# Side-chain substitutions in a minibinder against a GrpB family protein

The target was a GrpB family protein from an uncultured Campylobacter species, with the sequence: MSNKLLSMSLQELWRLFPIRLVPHDPRWGEYFRQEREILRGLLQDHGEIKIHHIGSTAVRGIWAKPIVDILIECSDIAAAKQRLIEAGYLVMSEKGSRCSLNKGYTEAGFAERVFHVHLRNFGDADEIFFRDFLRANADIAERY

The starting design, a 63-residue minibinder, had the sequence: MPVRLRDLMGKSSSEIKRILREEMEREGFPEFDDPRVSDEFIENIVDIVMILQNNEDVQSFLQ

The two are predicted to dock like this:
Amino acid sequence: MSNKLLSMSLQELWRLFPIRLVPHDPRWGEYFRQEREILRGLLQDHGEIKIHHIGSTAVRGIWAKPIVDILIECSDIAAAKQRLIEAGYLVMSEKGSRCSLNKGYTEAGFAERVFHVHLRNFGDADEIFFRDFLRANADIAERY
Amino acid sequence: MPVRLRDLMGKSSSEIKRILREEMEREGFPEFDDPRVSDEFIENIVDIVMILQNNEDVQSFLQ
Repeated sequence: MSNKLLSMSLQELWRLFPIRLVPHDPRWGEYFRQEREILRGLLQDHGEIKIHHIGSTAVRGIWAKPIVDILIECSDIAAAKQRLIEAGYLVMSEKGSRCSLNKGYTEAGFAERVFHVHLRNFGDADEIFFRDFLRANADIAERY
Repeated sequence: MPVRLRDLMGKSSSEIKRILREEMEREGFPEFDDPRVSDEFIENIVDIVMILQNNEDVQSFLQ
């Protein structure tokens, strides 16, 4: 079964995992808030954490792919990673202390709700400033 | 011959992006006329490759 994906061409992958930029959908904020509560429950024993909605879906007025990006600042990234793996998240990348995982990628394509979760040390969160800049500068965000 | 997902396995993100950009130029896919779409699709394929590389033992259970 996994060999099926490995045999796919770019056009076949496009059909299975299409990238479509769509106008802002306020349901993305709702999806984030629901997932945030799940993530808080999963990580309740991991000390202080901060969970942020980031990326294009967090900014009104720009077109975005319907993938909700979530940034988590936490003190023990390795422990948080392991807990998310146990809960069904799949590791996407690791670079230094940073770890990114996702939920909603399947061999049958994207699920209804797709998340990218980025585990970071506290303060390693430039994406929050970028988000806030675009929110405050709507004319620049529309060009983006 | 068209690039297949297996041809990208084991490569770095930057190498994968280079291969994909060359394939897009060679094949001339109309979907790639908008660089925002083509850039996002490249990232999407990188994400899929990374998922498969990091989770190979689990992917058969996640069907």

In the starting model, the binder's N-terminal loop lay along target Leu6 to Ser9, while its first helix and the following loop met target Leu10, Gln11 and Trp14. Its second helix ran across target Ile19, Lys65 and Tyr105 to the strand carrying Leu90 to Met92. All structures and binding effects described here were computed rather than measured. Each variant was compared with the baseline, the best design up to that point.

## Trp4, Met5 and Glu29

With tryptophan in place of Arg4, methionine in place of Leu5 and glutamate in place of Phe29, the variant was predicted to perform worse than the baseline. Binder Met5 preserved the leucine's contacts, but Trp4 lacked the arginine's salt bridge to target Glu12 and hydrogen bond to the target Ser7 backbone. Binder Glu29 lost touch with target Gln11. Either loss could have contributed, and the starting design was retained.

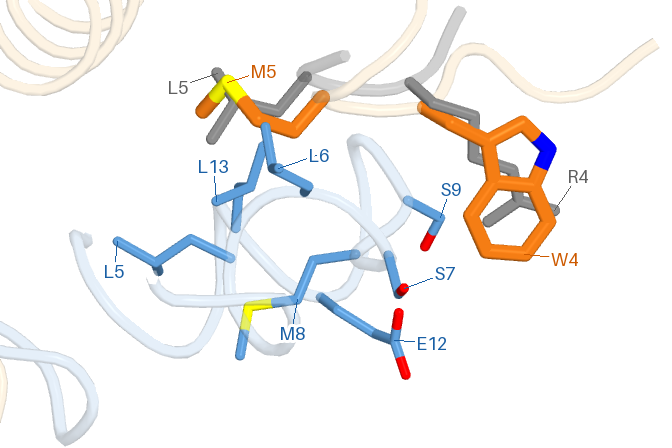
Binder Trp4 and Met5 near target Leu5 to Ser9, Glu12 and Leu13, with old side chains gray, new ones orange and target residues blue. Dashes in these pictures mark polar contacts in a single prediction; the text follows the consensus of the predictions, so the two can differ.

## Phe4, His29 and Asn59

The predicted effect of phenylalanine in place of Arg4, histidine in place of Phe29 and asparagine in place of Gln59 was, in a word, neutral. Binder Phe4 also gave up the arginine's polar contacts, but His29 stayed against target Gln11 and hydrogen-bonded to it, perhaps compensating. Binder Asn59 made no lasting contact. The baseline was unchanged.

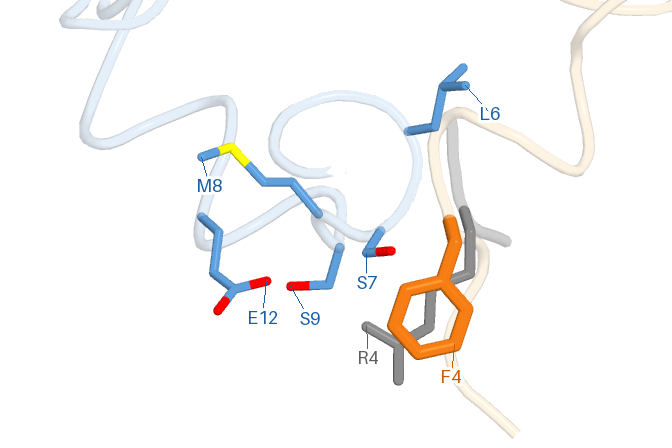
Phenylalanine in place of binder Arg4, near target Leu6 to Ser9 and Glu12.

## Met29

With methionine in place of Phe29, the binder was expected to bind better. From the loop between the helices, phenylalanine had packed against target Gln11, whereas methionine also reached target Trp14. Its flexible, nonpolar chain probably fitted the indole ring more readily. Binder Phe32 and Val37 gained target Leu10 and Leu21, respectively, although binder Leu20 drew away from target Leu10. This variant became the baseline.

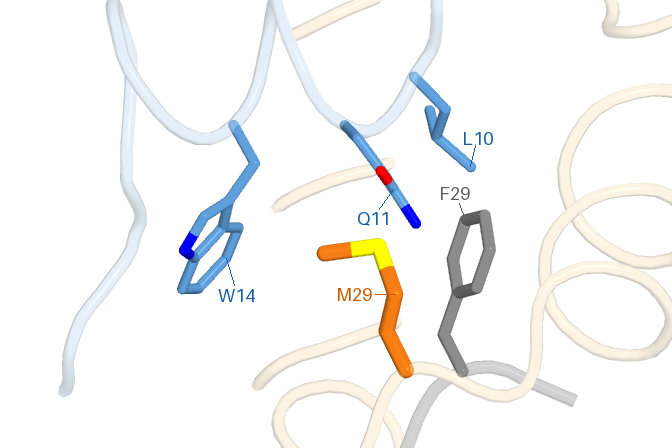
Methionine in place of binder Phe29, with target Leu10, Gln11 and Trp14.

## Val51

With valine in place of Ile51, predicted affinity fell. Late in the second helix, isoleucine had touched target Leu90, Asn102 and Tyr105, while valine met only target Leu90 and Met92. One carbon smaller, it probably filled this surface less completely, and it was not kept.

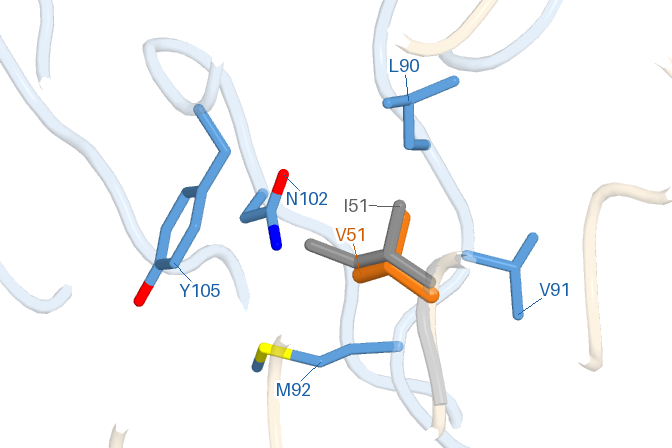
Valine in place of binder Ile51, with target Leu90 to Met92, Asn102 and Tyr105.

## Pro23, Lys37, Ile52 and Glu63

A variant with proline in place of Glu23, lysine in place of Val37, isoleucine in place of Leu52 and glutamate in place of Gln63 was classified by prediction as strongly affinity-reducing and was discarded. No reliable complex emerged, so explanations remained conjectural. Proline could have disrupted the first helix, and lysine put a charge where valine had packed against hydrophobic target Trp14 and Leu21.

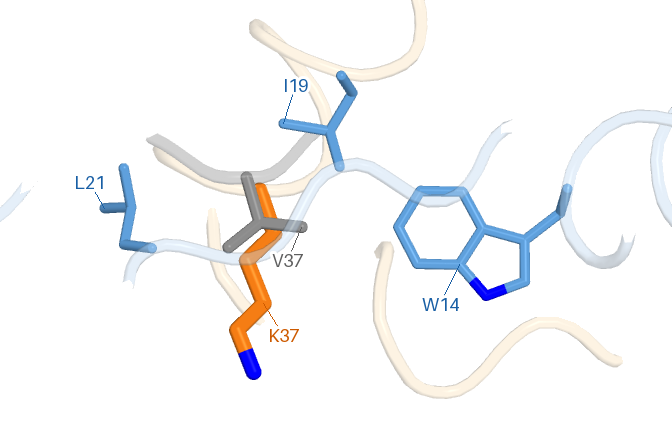
Lysine in place of binder Val37, with target Trp14, Ile19 and Leu21.

## Ser9, Ser31, Leu32 and Met36

Serine in place of both Met9 and Glu31, leucine in place of Phe32 and methionine in place of Arg36 were together predicted to be highly detrimental and were dropped. The binder could not be placed with confidence. Binder Met9 had covered target Leu6, and binder Glu31 and Phe32 had lain against target Trp14, so smaller side chains may have removed too much packing.

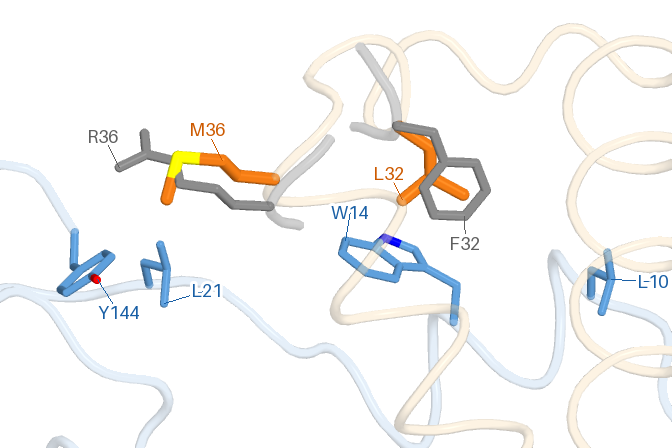
Leucine and methionine in place of binder Phe32 and Arg36, with target Leu10, Trp14, Leu21 and Tyr144.

## His4

The variant with histidine in place of Arg4 was predicted to perform worse than the baseline and was set aside. Histidine lay against target Ser7 to Ser9 but formed neither the salt bridge to target Glu12 nor the hydrogen bond to the target Ser7 backbone. A shorter, largely uncharged side chain may have been a poorer match for this polar edge.

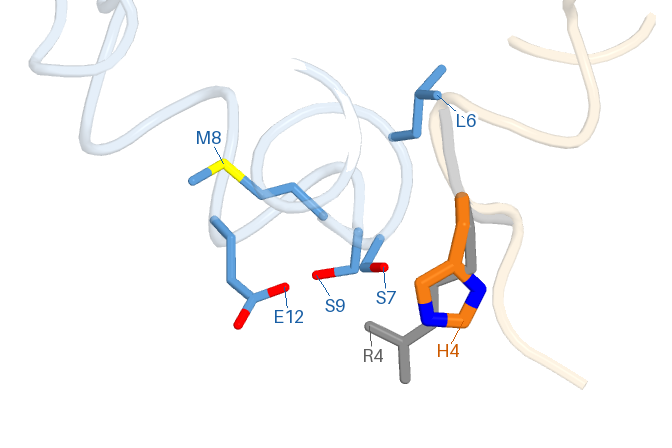
Histidine in place of binder Arg4, near target Leu6 to Ser9 and Glu12.

## Phe20, Tyr44 and Glu50

Phenylalanine in place of Leu20, tyrosine in place of Asn44 and glutamate in place of Met50 made predicted binding far worse and were not adopted. The model gave no dependable binding arrangement. Tyrosine may have crowded the space where asparagine had hydrogen-bonded to target Tyr105 and the target Phe17 backbone, while glutamate replaced a nonpolar partner of target Met92.

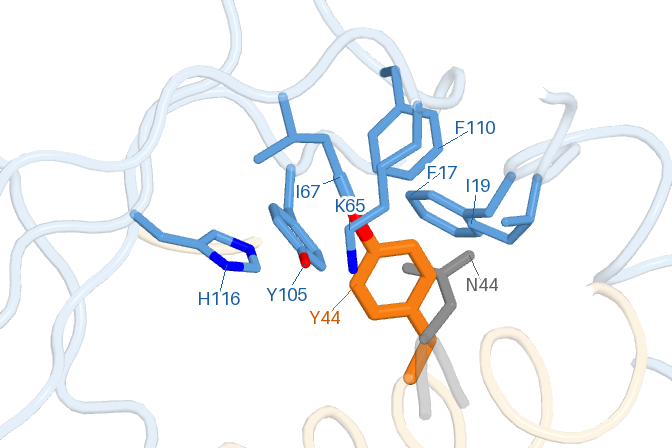
Tyrosine in place of binder Asn44, with target residues including Phe17, Ile19, Tyr105 and Phe110.

## Thr44

With threonine in place of Asn44, the binder was expected to bind better. Midway along the second helix, threonine exchanged the asparagine's hydrogen bonds for packing against target Phe17 and Phe110, and binder Asp47 gained a hydrogen bond to target Tyr105. A compact side chain bearing a methyl group apparently suited these aromatic surroundings better than an amide. The substitution entered the baseline.

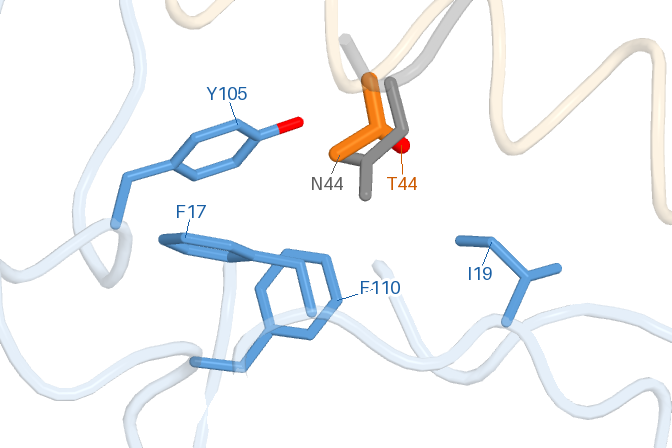
Threonine in place of binder Asn44, with target Phe17, Ile19, Tyr105 and Phe110.

## Lys4, Leu61 and Gln62

For the variant with lysine in place of Arg4, leucine in place of Phe61 and glutamine in place of Leu62, predicted affinity rose. The contacts offered little explanation. Lysine kept the positive charge but lost the salt bridge to target Glu12, and Leu61 gave up the phenylalanine's packing around target Tyr105 to Glu107. Binder Gln62 had no stable partner, although binder Thr44 now met target Tyr105 and binder Ile51 reached target Asn102. All three substitutions were carried forward.

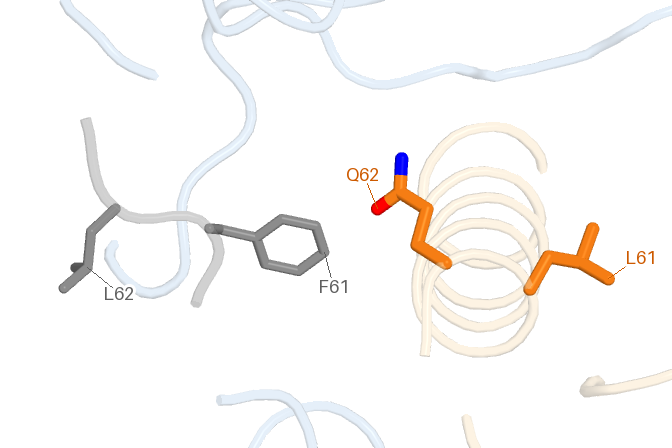
Leucine and glutamine in place of binder Phe61 and Leu62, with the old binder superposed on the new pose and no target residue close enough to draw.

## Leu4, Ile6, Ser20 and Asp40

Leucine in place of Lys4, isoleucine in place of Arg6, serine in place of Leu20 and aspartate in place of Glu40 were jointly classified by prediction as strongly affinity-reducing. Binder Ile6 kept its backbone pairing with target Leu6 but lost the hydrogen bond to target Ser7. Binder Asp40, perhaps too short, no longer formed a salt bridge with target Lys65, and binder Phe32 and Phe41 left target Leu10. No single cause could be isolated, and the baseline stood.

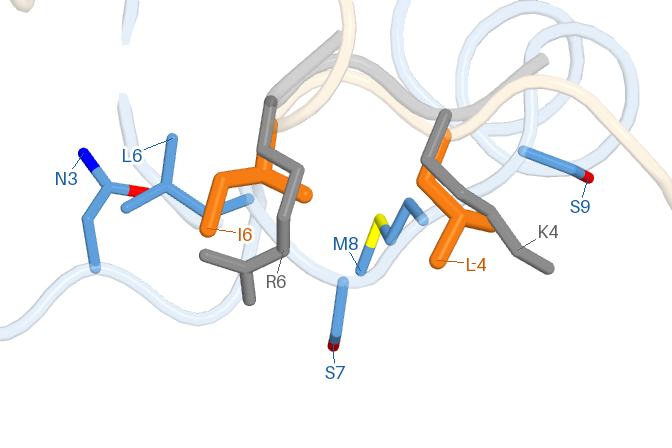
Leucine and isoleucine in place of binder Lys4 and Arg6, with target Asn3 and Leu6 to Ser9.

## Ile24, Leu32, Ile37 and Tyr54

Isoleucine in place of both Met24 and Val37, leucine in place of Phe32 and tyrosine in place of Asn54 were predicted to be neutral overall and were not retained. Binder Ile37 matched the valine's contacts. Binder Leu32 held target Trp14 but lost target Leu10, which binder Leu20 and Met29 now covered. Binder Tyr54 traded a hydrogen bond to the target Met92 backbone for packing against target Ile85. These changes may have balanced out.

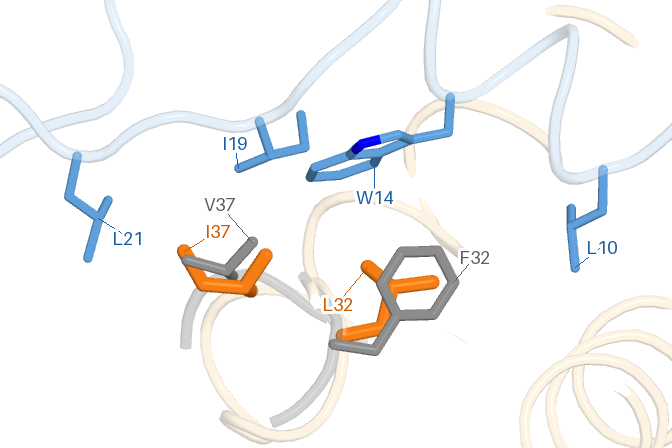
Isoleucine and leucine in place of binder Val37 and Phe32, with target Leu10, Trp14, Ile19 and Leu21.

## Gly59

The variant with glycine in place of Gln59 was predicted to perform on par with the baseline, which was kept. In the C-terminal tail, glutamine had made no persistent contact, and glycine only grazed target Ser2, Leu5 and Glu107. The side chain evidently contributed little.

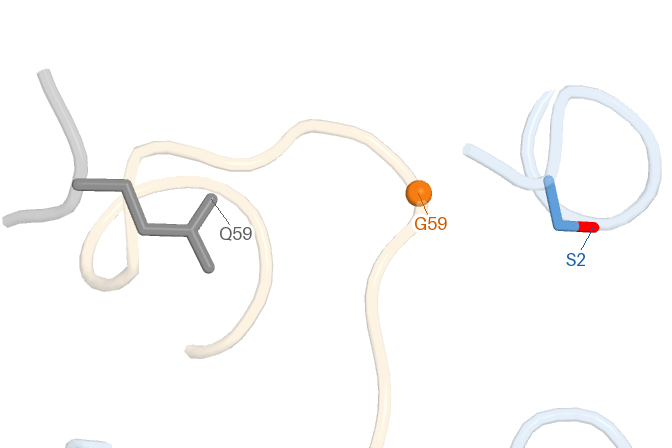
Glycine in place of binder Gln59 near target Ser2, with the old binder superposed on the new pose.

## Ile24, Ile37 and Lys60

The prediction for isoleucine in place of both Met24 and Val37, with lysine in place of Ser60, was, in a word, worse. The substituted positions changed little in their own contacts, but binder Phe32 and Phe41 both lost target Leu10. A shift in hydrophobic packing may have been responsible, and the variant was not pursued.

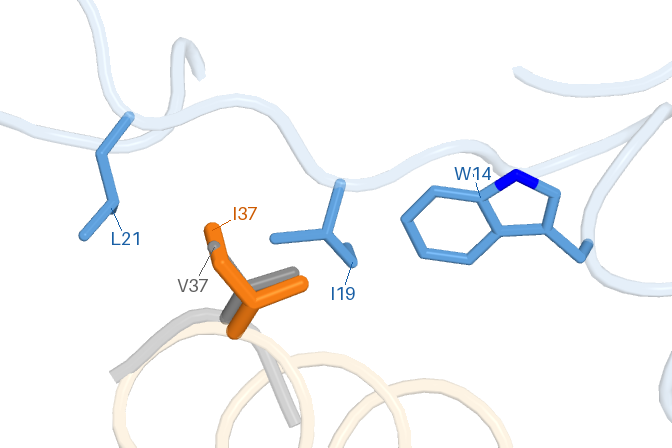
Isoleucine in place of binder Val37, with target Trp14, Ile19 and Leu21.

## Leu23

With leucine in place of Glu23, the binder was expected to bind far less well. Both side chains packed from the first helix against target Leu10, so the direct contact did not explain the result. Elsewhere, binder Met29 lost target Trp14, binder Phe32 lost target Leu10 and binder Thr44 lost target Tyr105. Glutamate may have helped position the surrounding interface, and it was retained.

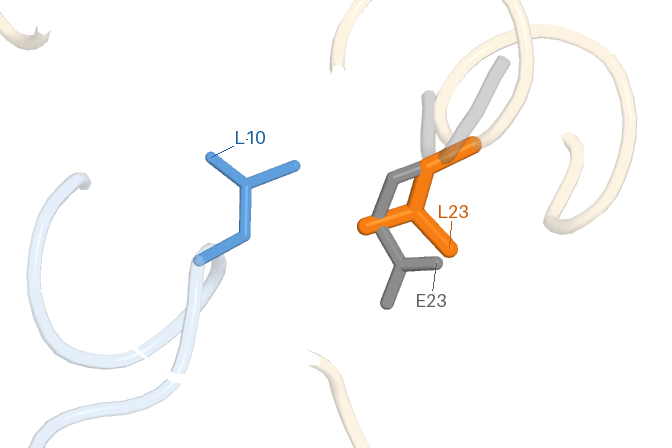
Leucine in place of binder Glu23, beside target Leu10.

## Gly57, Ser58, Gly59 and Lys60

With glycine in place of both Asp57 and Gln59, serine in place of Val58 and lysine in place of Ser60, predicted affinity rose. These residues at most brushed the target, but binder Gln62 gained packing against target Thr106. In the resulting model, Gln62 also hydrogen-bonded to the backbone of target Gly104, Tyr105 and Glu107, and binder Leu61 lay against the same loop. A more flexible, less acidic tail may have settled there more easily. The four substitutions joined the baseline together.

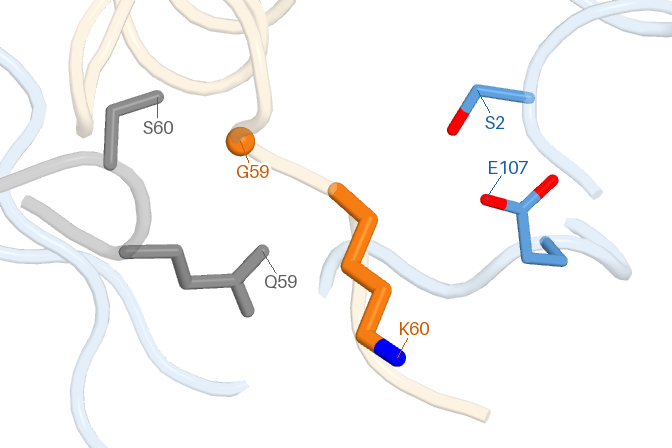
Lysine and glycine in place of binder Ser60 and Gln59 near target Ser2 and Glu107, with the old binder superposed on the new pose.

## Met40, Asn41 and Arg62

Methionine in place of Glu40, asparagine in place of Phe41 and arginine in place of Gln62 were classified by prediction as strongly affinity-reducing and were rejected. Binder Met40 could not form the salt bridge to target Lys65. Binder Asn41 hydrogen-bonded to the target Ile19 backbone but lost the ring's packing against target Leu10 and Leu13, and Arg62 lost the glutamine's hydrogen bonds. Any of these losses could have contributed.

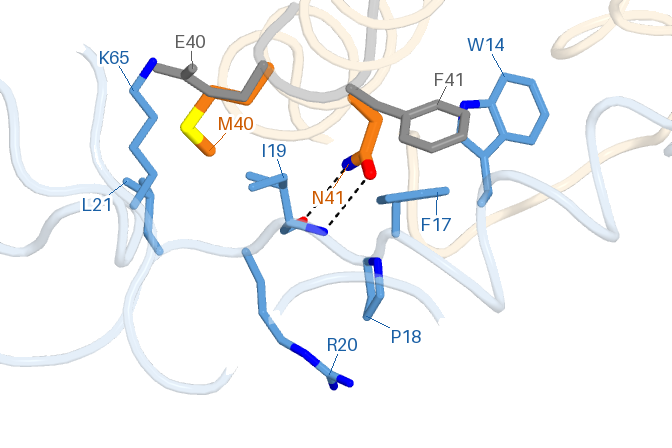
Asparagine and methionine in place of binder Phe41 and Glu40, with target Trp14, Phe17 to Leu21 and Lys65.

## Phe61

Phenylalanine in place of Leu61 was predicted to be detrimental, and leucine was kept. Both touched target Leu5 and Tyr105 to Glu107, but with phenylalanine, binder Gln62 lost its backbone hydrogen bonds to target Tyr105 and Glu107. The larger ring may have pushed the tail out of alignment.

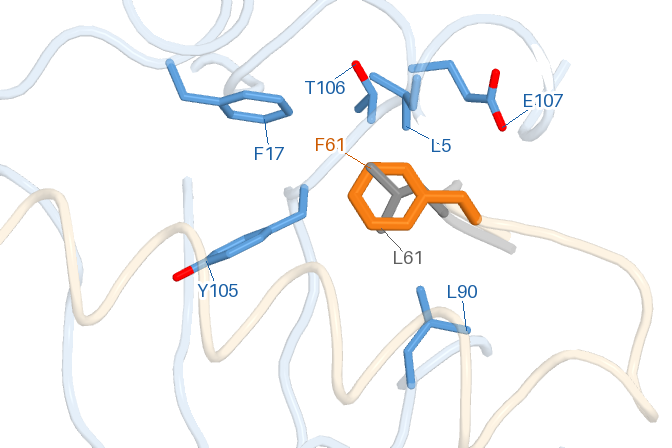
Phenylalanine in place of binder Leu61, with target Leu5, Phe17, Leu90 and Tyr105 to Glu107.

## The resulting design and the preferences of the site

The best design combined Lys4, Met29, Thr44, Gly57, Ser58, Gly59, Lys60, Leu61 and Gln62. It had a confidently modelled interface and was predicted to bind far better than the starting design.

Its sequence was: MPVKLRDLMGKSSSEIKRILREEMEREGMPEFDDPRVSDEFIETIVDIVMILQNNEGSGKLQQ

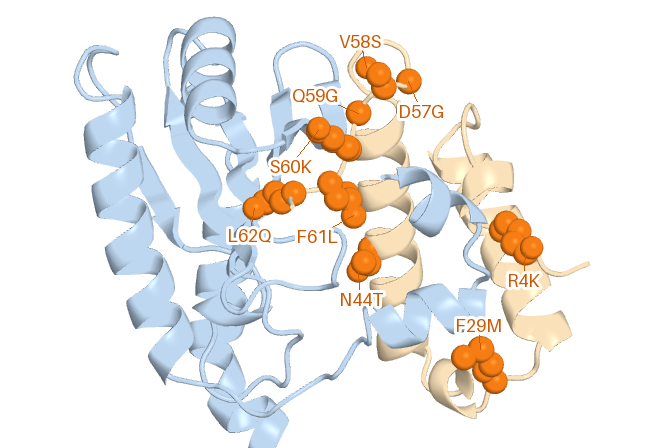
The final complex, with the target pale blue, the binder pale orange and side chains that differ from the start as orange spheres.

The predictions favored a hydrophobic center, with binder Met29, Phe32, Val37 and Phe41 covering the patch around target Leu10, Trp14 and Ile19. Further along the second helix, they favored a compact threonine at binder position 44, among the target's aromatic rings, and isoleucine over valine at 51, against target Leu90.

At the margins, the preferred model paired the backbones of binder Leu5 and Arg6 with target Met8 and Leu6, and binder Glu40 formed a salt bridge with target Lys65. Lysine served at binder position 4 without a salt bridge. A flexible tail ending in Leu61 and Gln62 before the last residue met the loop around target Tyr105, although much of the evidence for these margins came from combined substitutions.

Individually, the predictions disfavored histidine at binder position 4, leucine at 23, valine at 51 and, in the glycine-containing tail, phenylalanine at 61. More tentatively, they argued against charged or polar side chains at 37 and 41, a bulky ring at 44 and loss of the glutamate at 40.